Engineer: The target is DNA damage-inducible protein 1-like from Spinacia oleracea: MGKEAPKTREESTNMMYVDLVVNGRNARAMVDTDASYNFVSEKEARRLGFLLKKGGGSMKSVNSKAKPILGVAEQVEAKLGDWEGKINFTAVNMDDFNLVLGLEFLRASKAVVMPHLNSLLVAGGEGCLVRSTGTPTKTKEKG

The starting binder is: QPPSDGPIPIEFVLDGRLYYMPANTPREMERVFNEAIRMARRKGDEELARVLRLARRVFRAAQ

Backbone model:
Amino acid sequence: MGKEAPKTREESTNMMYVDLVVNGRNARAMVDTDASYNFVSEKEARRLGFLLKKGGGSMKSVNSKAKPILGVAEQVEAKLGDWEGKINFTAVNMDDFNLVLGLEFLRASKAVVMPHLNSLLVAGGEGCLVRSTGTPTKTKEKG
Amino acid sequence: QPPSDGPIPIEFVLDGRLYYMPANTPREMERVFNEAIRMARRKGDEELARVLRLARRVFRAAQ
């Protein structure tokens, strides 16, 4: 009976997830500073009750074929920590994530991402620290 | 858009562009925060400058 080979940290790291309220409903989003727009899956757009304006074109993903843009939800209310604002979401078919927050979000929230602290700050009140909730960490857990 | 080499203390958007700079030591990280704050103030983005100063305070407390 052999031992299972250890997995590398690269396969499970570098993804930052935050819990927030979008259109009045709880949601979890992946923060992706490589994304120019915020994205929502078709399924999540329906769950959140988004009204989509028809949009043409396609989006090329990093690891797959270009995906058609299904539409855009504009001026959607969002709350993250003490920050509140209105942001847009581009609806595409995607399987791995329900919501992606990209540069549109960083711009709207004045976010400062601190990757080595697995957290971000957003403008809300005097500023609000939000820790990632989905990335495994090597913290003080039984080591 | 500078090339990355080492840990990235912060990433932020100023004037529509993503900025990040690697830093390998706490002294270099301090310089990155100070430069980012200066950049935001130069562009008149006082809200971002305030958030960047808070980020620097969080960084200092985590030392």

Analyst: All structures and binding outcomes here are computed predictions rather than measurements.

Engineer: What does P9G/A55Q do to the starting binder?

Analyst: Computed binding goes down sharply. Binder P9, on the first strand, and A55, on the second helix, both graze the target around M114. The variant has no reliable placement, so contacts cannot explain the loss. Glycine may loosen the strand, or glutamine may be too large for its space.

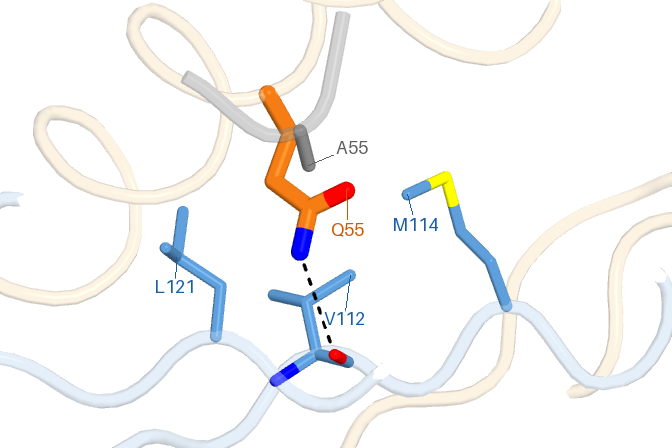
A55Q, with the old side chain gray, the new one orange, and target V112, M114 and L121 blue. Throughout, dashed lines are the polar contacts of just the one model drawn; the discussion ignores those that don't recur across predictions.

Engineer: How does L18S/F59Y compare with the start?

Analyst: It ranks far lower. Binder L18, on the second strand, rests against target T33, while F59 has no steady partner. Where the variant sits is uncertain. Serine may remove useful nonpolar surface, but its effect cannot be separated from the tyrosine's.

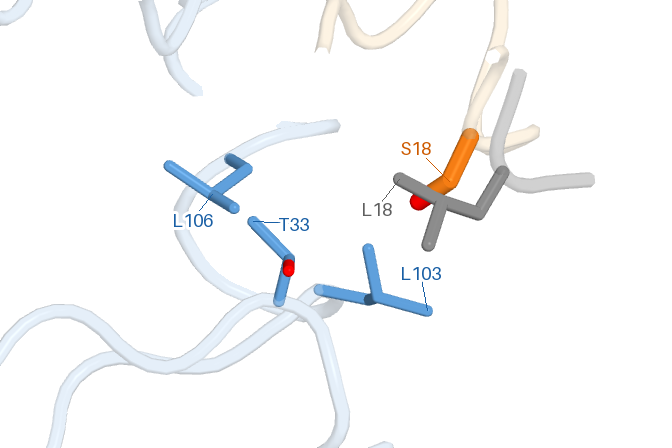
L18S beside target T33, L103 and L106.

Engineer: And I8F/F12K?

Analyst: The predicted effect is strongly negative. Binder loop residue I8 lies against target P115, and F12, on the first strand, brushes target A111 and V112. No dependable complex emerges with the mutations. A charge replacing the ring could disturb the strand, as could extra bulk in the loop.

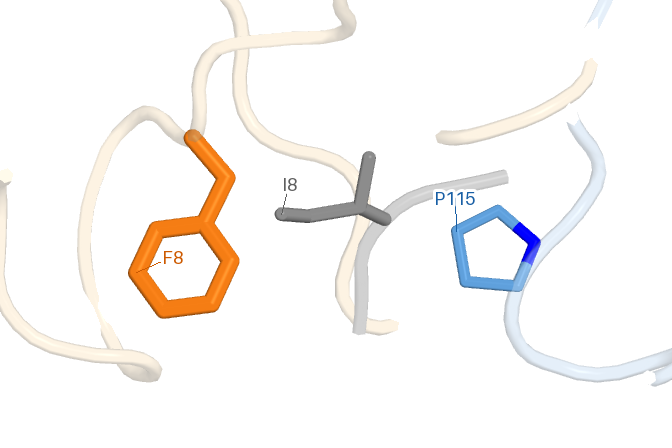
I8F near target P115, with the variant laid onto the earlier design's pose.

Engineer: What about D45Q/V58F?

Analyst: Predicted affinity decreases, so the start remains the best design so far. Neutral glutamine loses the salt bridge from binder loop residue D45 to target K110. On the second helix, F58 meets target L121 and L129, whereas valine meets M114. Either change could be responsible.

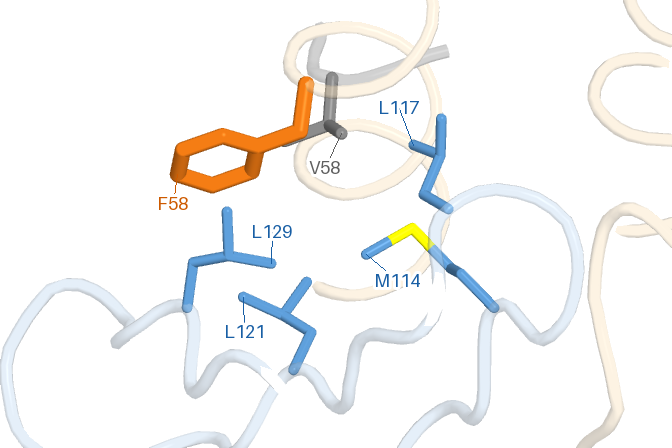
V58F among target M114, L117, L121 and L129.

Engineer: What happens with L18F/E47V?

Analyst: Computed binding goes up, and both mutations carry forward. Binder F18 keeps target T33 and also reaches L103, plausibly because the ring covers more nonpolar surface. On the second helix, V47 stays against target K110 but gives up the glutamate's contact with A123. Neither mutation can take the credit alone.

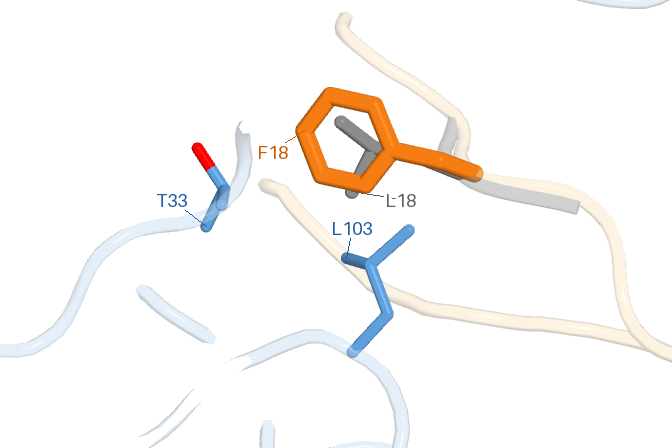
L18F near target T33 and L103, with the old binder laid onto the new pose.

Engineer: From there, what does E11D/A55I do?

Analyst: It is predicted to weaken binding greatly. In the best design so far, E11 forms a salt bridge with target R9, a backbone hydrogen bond with V113 and a contact with P115. Binder A55 sits against target M114. The variant cannot be placed reliably; aspartate may be too short, or isoleucine too bulky.

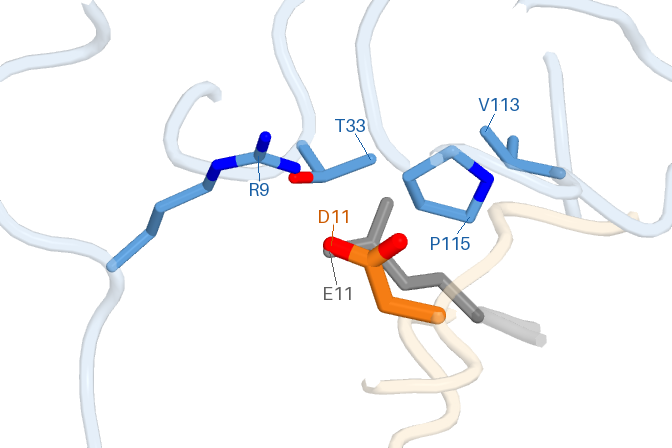
E11D near target R9, T33, V113 and P115, with the variant laid onto the earlier design's pose.

Engineer: How does V51F/L54Y fare?

Analyst: It ranks much lower and is dropped. On the second helix, F51 keeps target L121 and A123 but trades V112 for E126 and G127, while Y54 presses closer to target L121 and G127. Binder I10, V13 and V58 lose target V112, L103 and M114, respectively, suggesting that the added bulk pries other contacts apart.

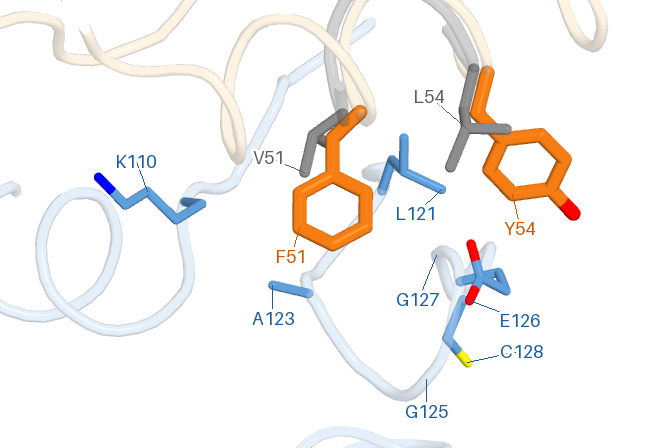
V51F/L54Y near target L121, A123, E126 and G127.

Engineer: What about E11I/R27A?

Analyst: The predicted effect is positive, giving a new best design so far. Binder I11 loses the salt bridge to target R9 but gains T33, retaining P115 and the backbone bond to V113. This site may suit a nonpolar side chain. Binder I8, P9 and F12 gain contacts, while I10 and F18 lose target V112 and T33, respectively. Position 27, on the binder's first helix, has no steady contact either way, though it could contribute indirectly.

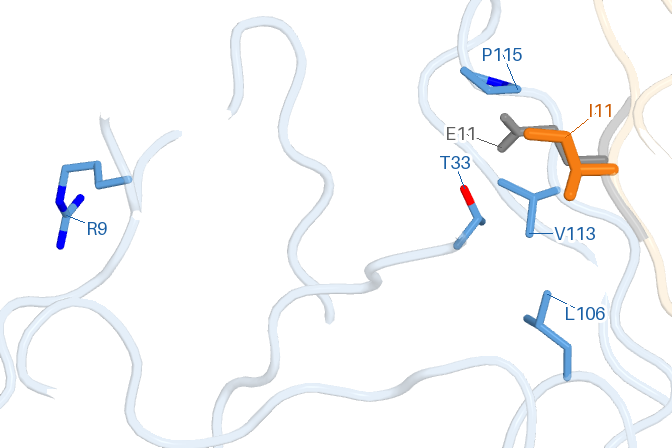
E11I among target R9, T33, V113 and P115.

Engineer: And V47I/A62T?

Analyst: Computed binding is about the same, and neither is kept. These second-helix positions still touch target K110 and L117, respectively, so both seem to tolerate a slightly larger side chain.

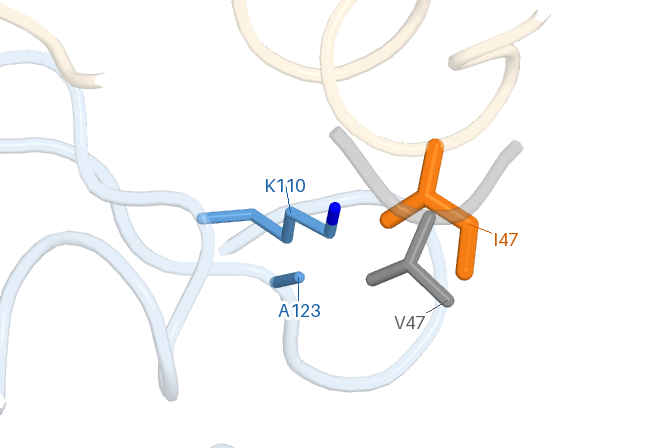
V47I beside target K110 and A123.

Engineer: What does L48P/V58A do?

Analyst: Predicted affinity decreases steeply. Binder P48 still touches target K110, but proline lacks the backbone hydrogen that helps hold a helix together. Binder V58 leans on target M114 and L129, whereas alanine only skims L117 and L129. Contacts shift elsewhere too, including around target P115. Helix distortion and lost nonpolar contact are both plausible causes.

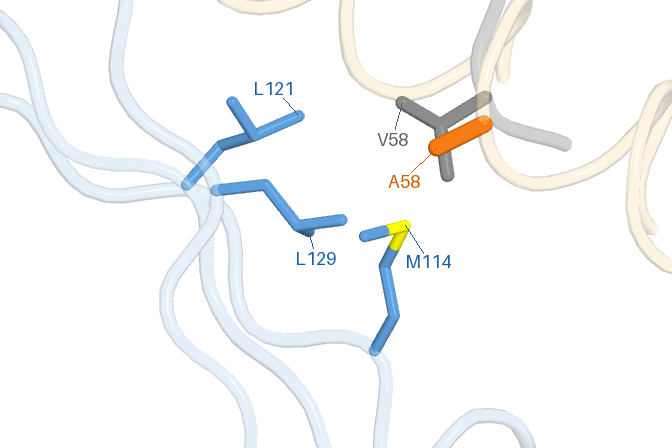
V58A near target M114, L121 and L129.

Engineer: How about V47Y/A62P?

Analyst: That trial ranks far lower. Binder V47 and A62 contact target K110 and L117, but the variant's position is too uncertain to read new contacts. Proline may disrupt the helix end, or tyrosine may fit poorly.

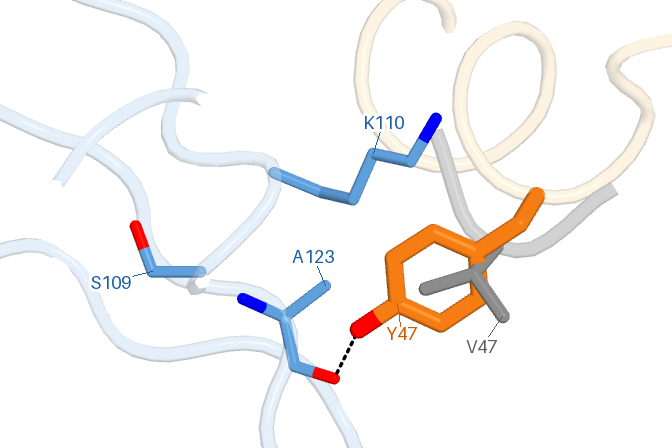
V47Y beside target S109, K110 and A123.

Engineer: What comes of I11Y/V13Q?

Analyst: Computed binding goes down a long way, leaving the best design so far unchanged. Binder Y11 retains target T33, P115 and the V113 backbone bond, and Q13, on the same strand, adds a hydrogen bond to target R107. The contacts do not explain the drop, though partly burying polar groups may cost more than the new bond returns.

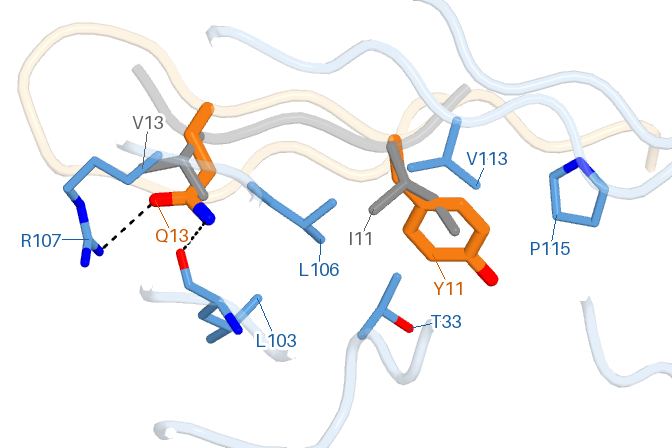
I11Y/V13Q near target T33, R107, V113 and P115.

Engineer: And P9A/I11L?

Analyst: This pair is predicted to strengthen binding and is kept. Binder L11 preserves the isoleucine's contacts and also nestles against target V113. Binder A9 eases off target P115, while P7 takes up that contact and forms a backbone hydrogen bond with target H116. Binder I10 regains target V112. Together, the mutations may let the strand and preceding loop align better with the target's backbone.

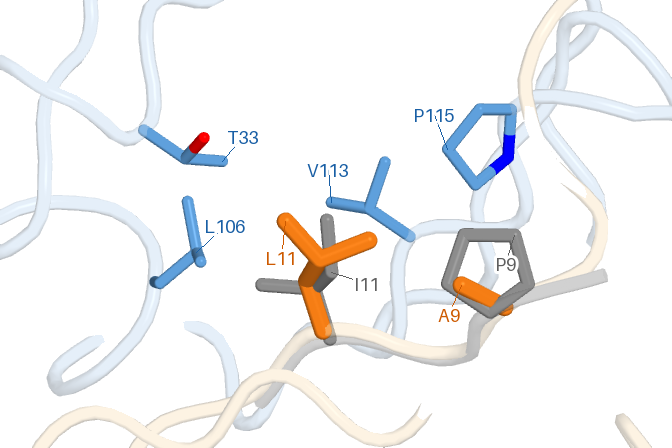
P9A/I11L near target T33, L106, V113 and P115.

Engineer: On that design, what does I8L/L54A do?

Analyst: Its rank is essentially unchanged, so it is not adopted. Binder L8 still meets target H116, and A54 keeps target L121 but loses G127. Binder R50, V51 and A55 gain contacts while F59 loses target L117, so the shifts may cancel.

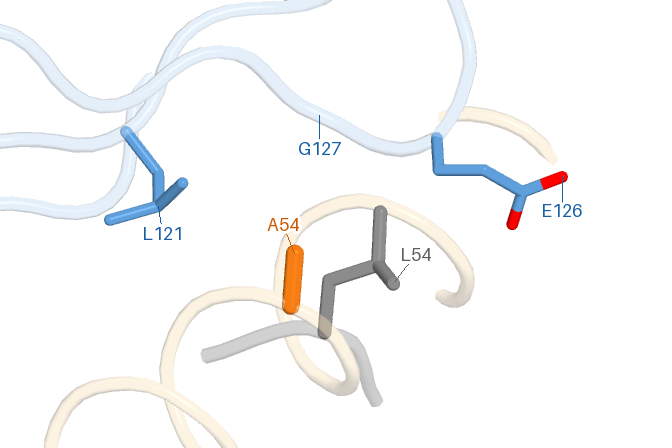
L54A beside target L121, E126 and G127.

Engineer: What about I8L/A55F?

Analyst: The predicted effect is strongly negative. Binder A55 tucks against target V112 and M114, and the variant finds no convincing placement. Since I8L is tolerated in the previous trial, phenylalanine is the likelier cause, probably by crowding this space.

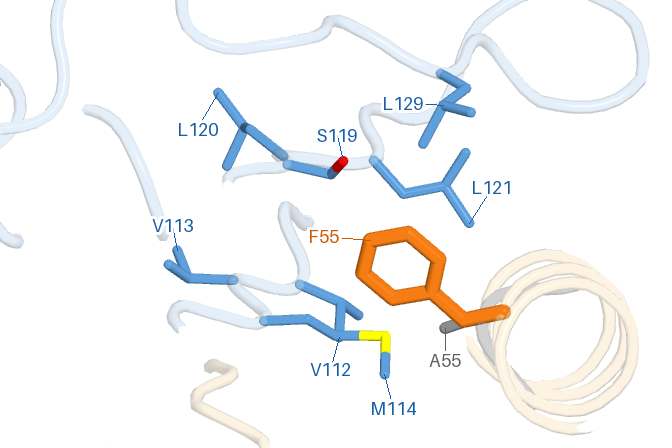
A55F among target V112, M114, L121 and L129.

Engineer: And L52M/A62V?

Analyst: Predicted affinity holds about level, and neither carries forward. On the second helix, M52 touches target V112 more lightly than leucine does, while V62 keeps target L117. Both remain nonpolar, which may explain the tolerance.

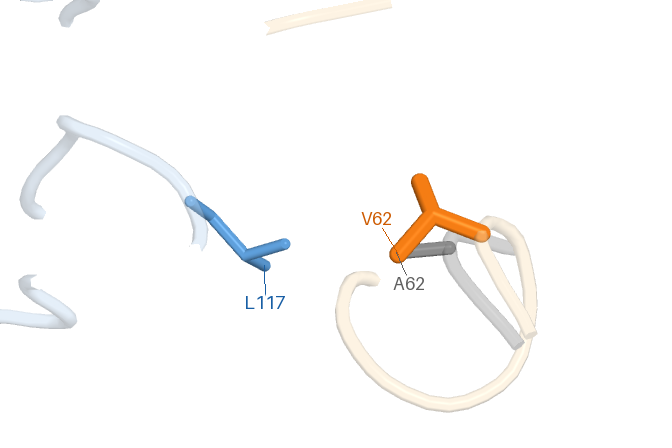
A62V beside target L117.

Engineer: Which design is best overall?

Analyst: The one carrying P9A/E11L/L18F/R27A/E47V, which ranks far higher than the start and has a confidently predicted interface: QPPSDGPIAILFVLDGRFYYMPANTPAEMERVFNEAIRMARRKGDEVLARVLRLARRVFRAAQ

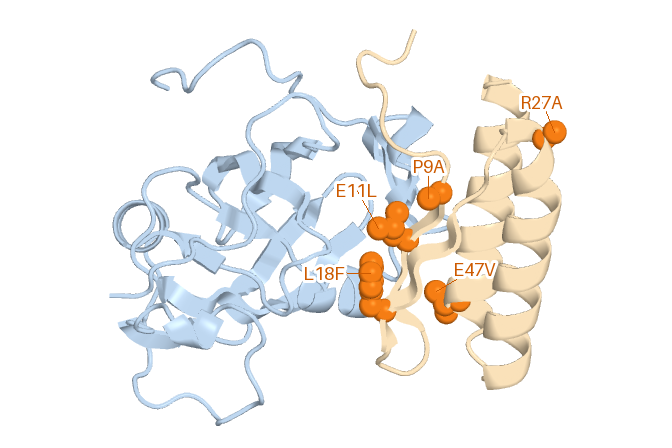
The final complex, with the target pale blue, the binder pale orange and side chains that differ from the start as orange spheres.

Engineer: What does this target want from a binder?

Analyst: The predictions favor backbone pairing surrounded by nonpolar side chains. Binder L11 and P7 hydrogen bond to the backbone of target V113 and H116. Binder I10 and F12 cover target V112, while V13 and aromatic F18 share the patch of target T33, L103, L106 and R107. An aliphatic residue at binder position 11 appears to serve well without a salt bridge.

On the second helix, the predictions favor medium nonpolar residues at 51 and 58 and a small alanine at 55, facing target V112, M114, L121 and L129. Binder V47 and L48 lie against target K110, with acidic D45 supplying the opposite charge. Binder positions 8, 47, 52, 54 and 62 tolerate modest changes.

They disfavor larger residues at 55, aromatic rings at 51 and 54 together, proline in the second helix, and polar replacements at 12, 13 or 18. Because the mutations come in pairs, each preference at a single position remains an inference.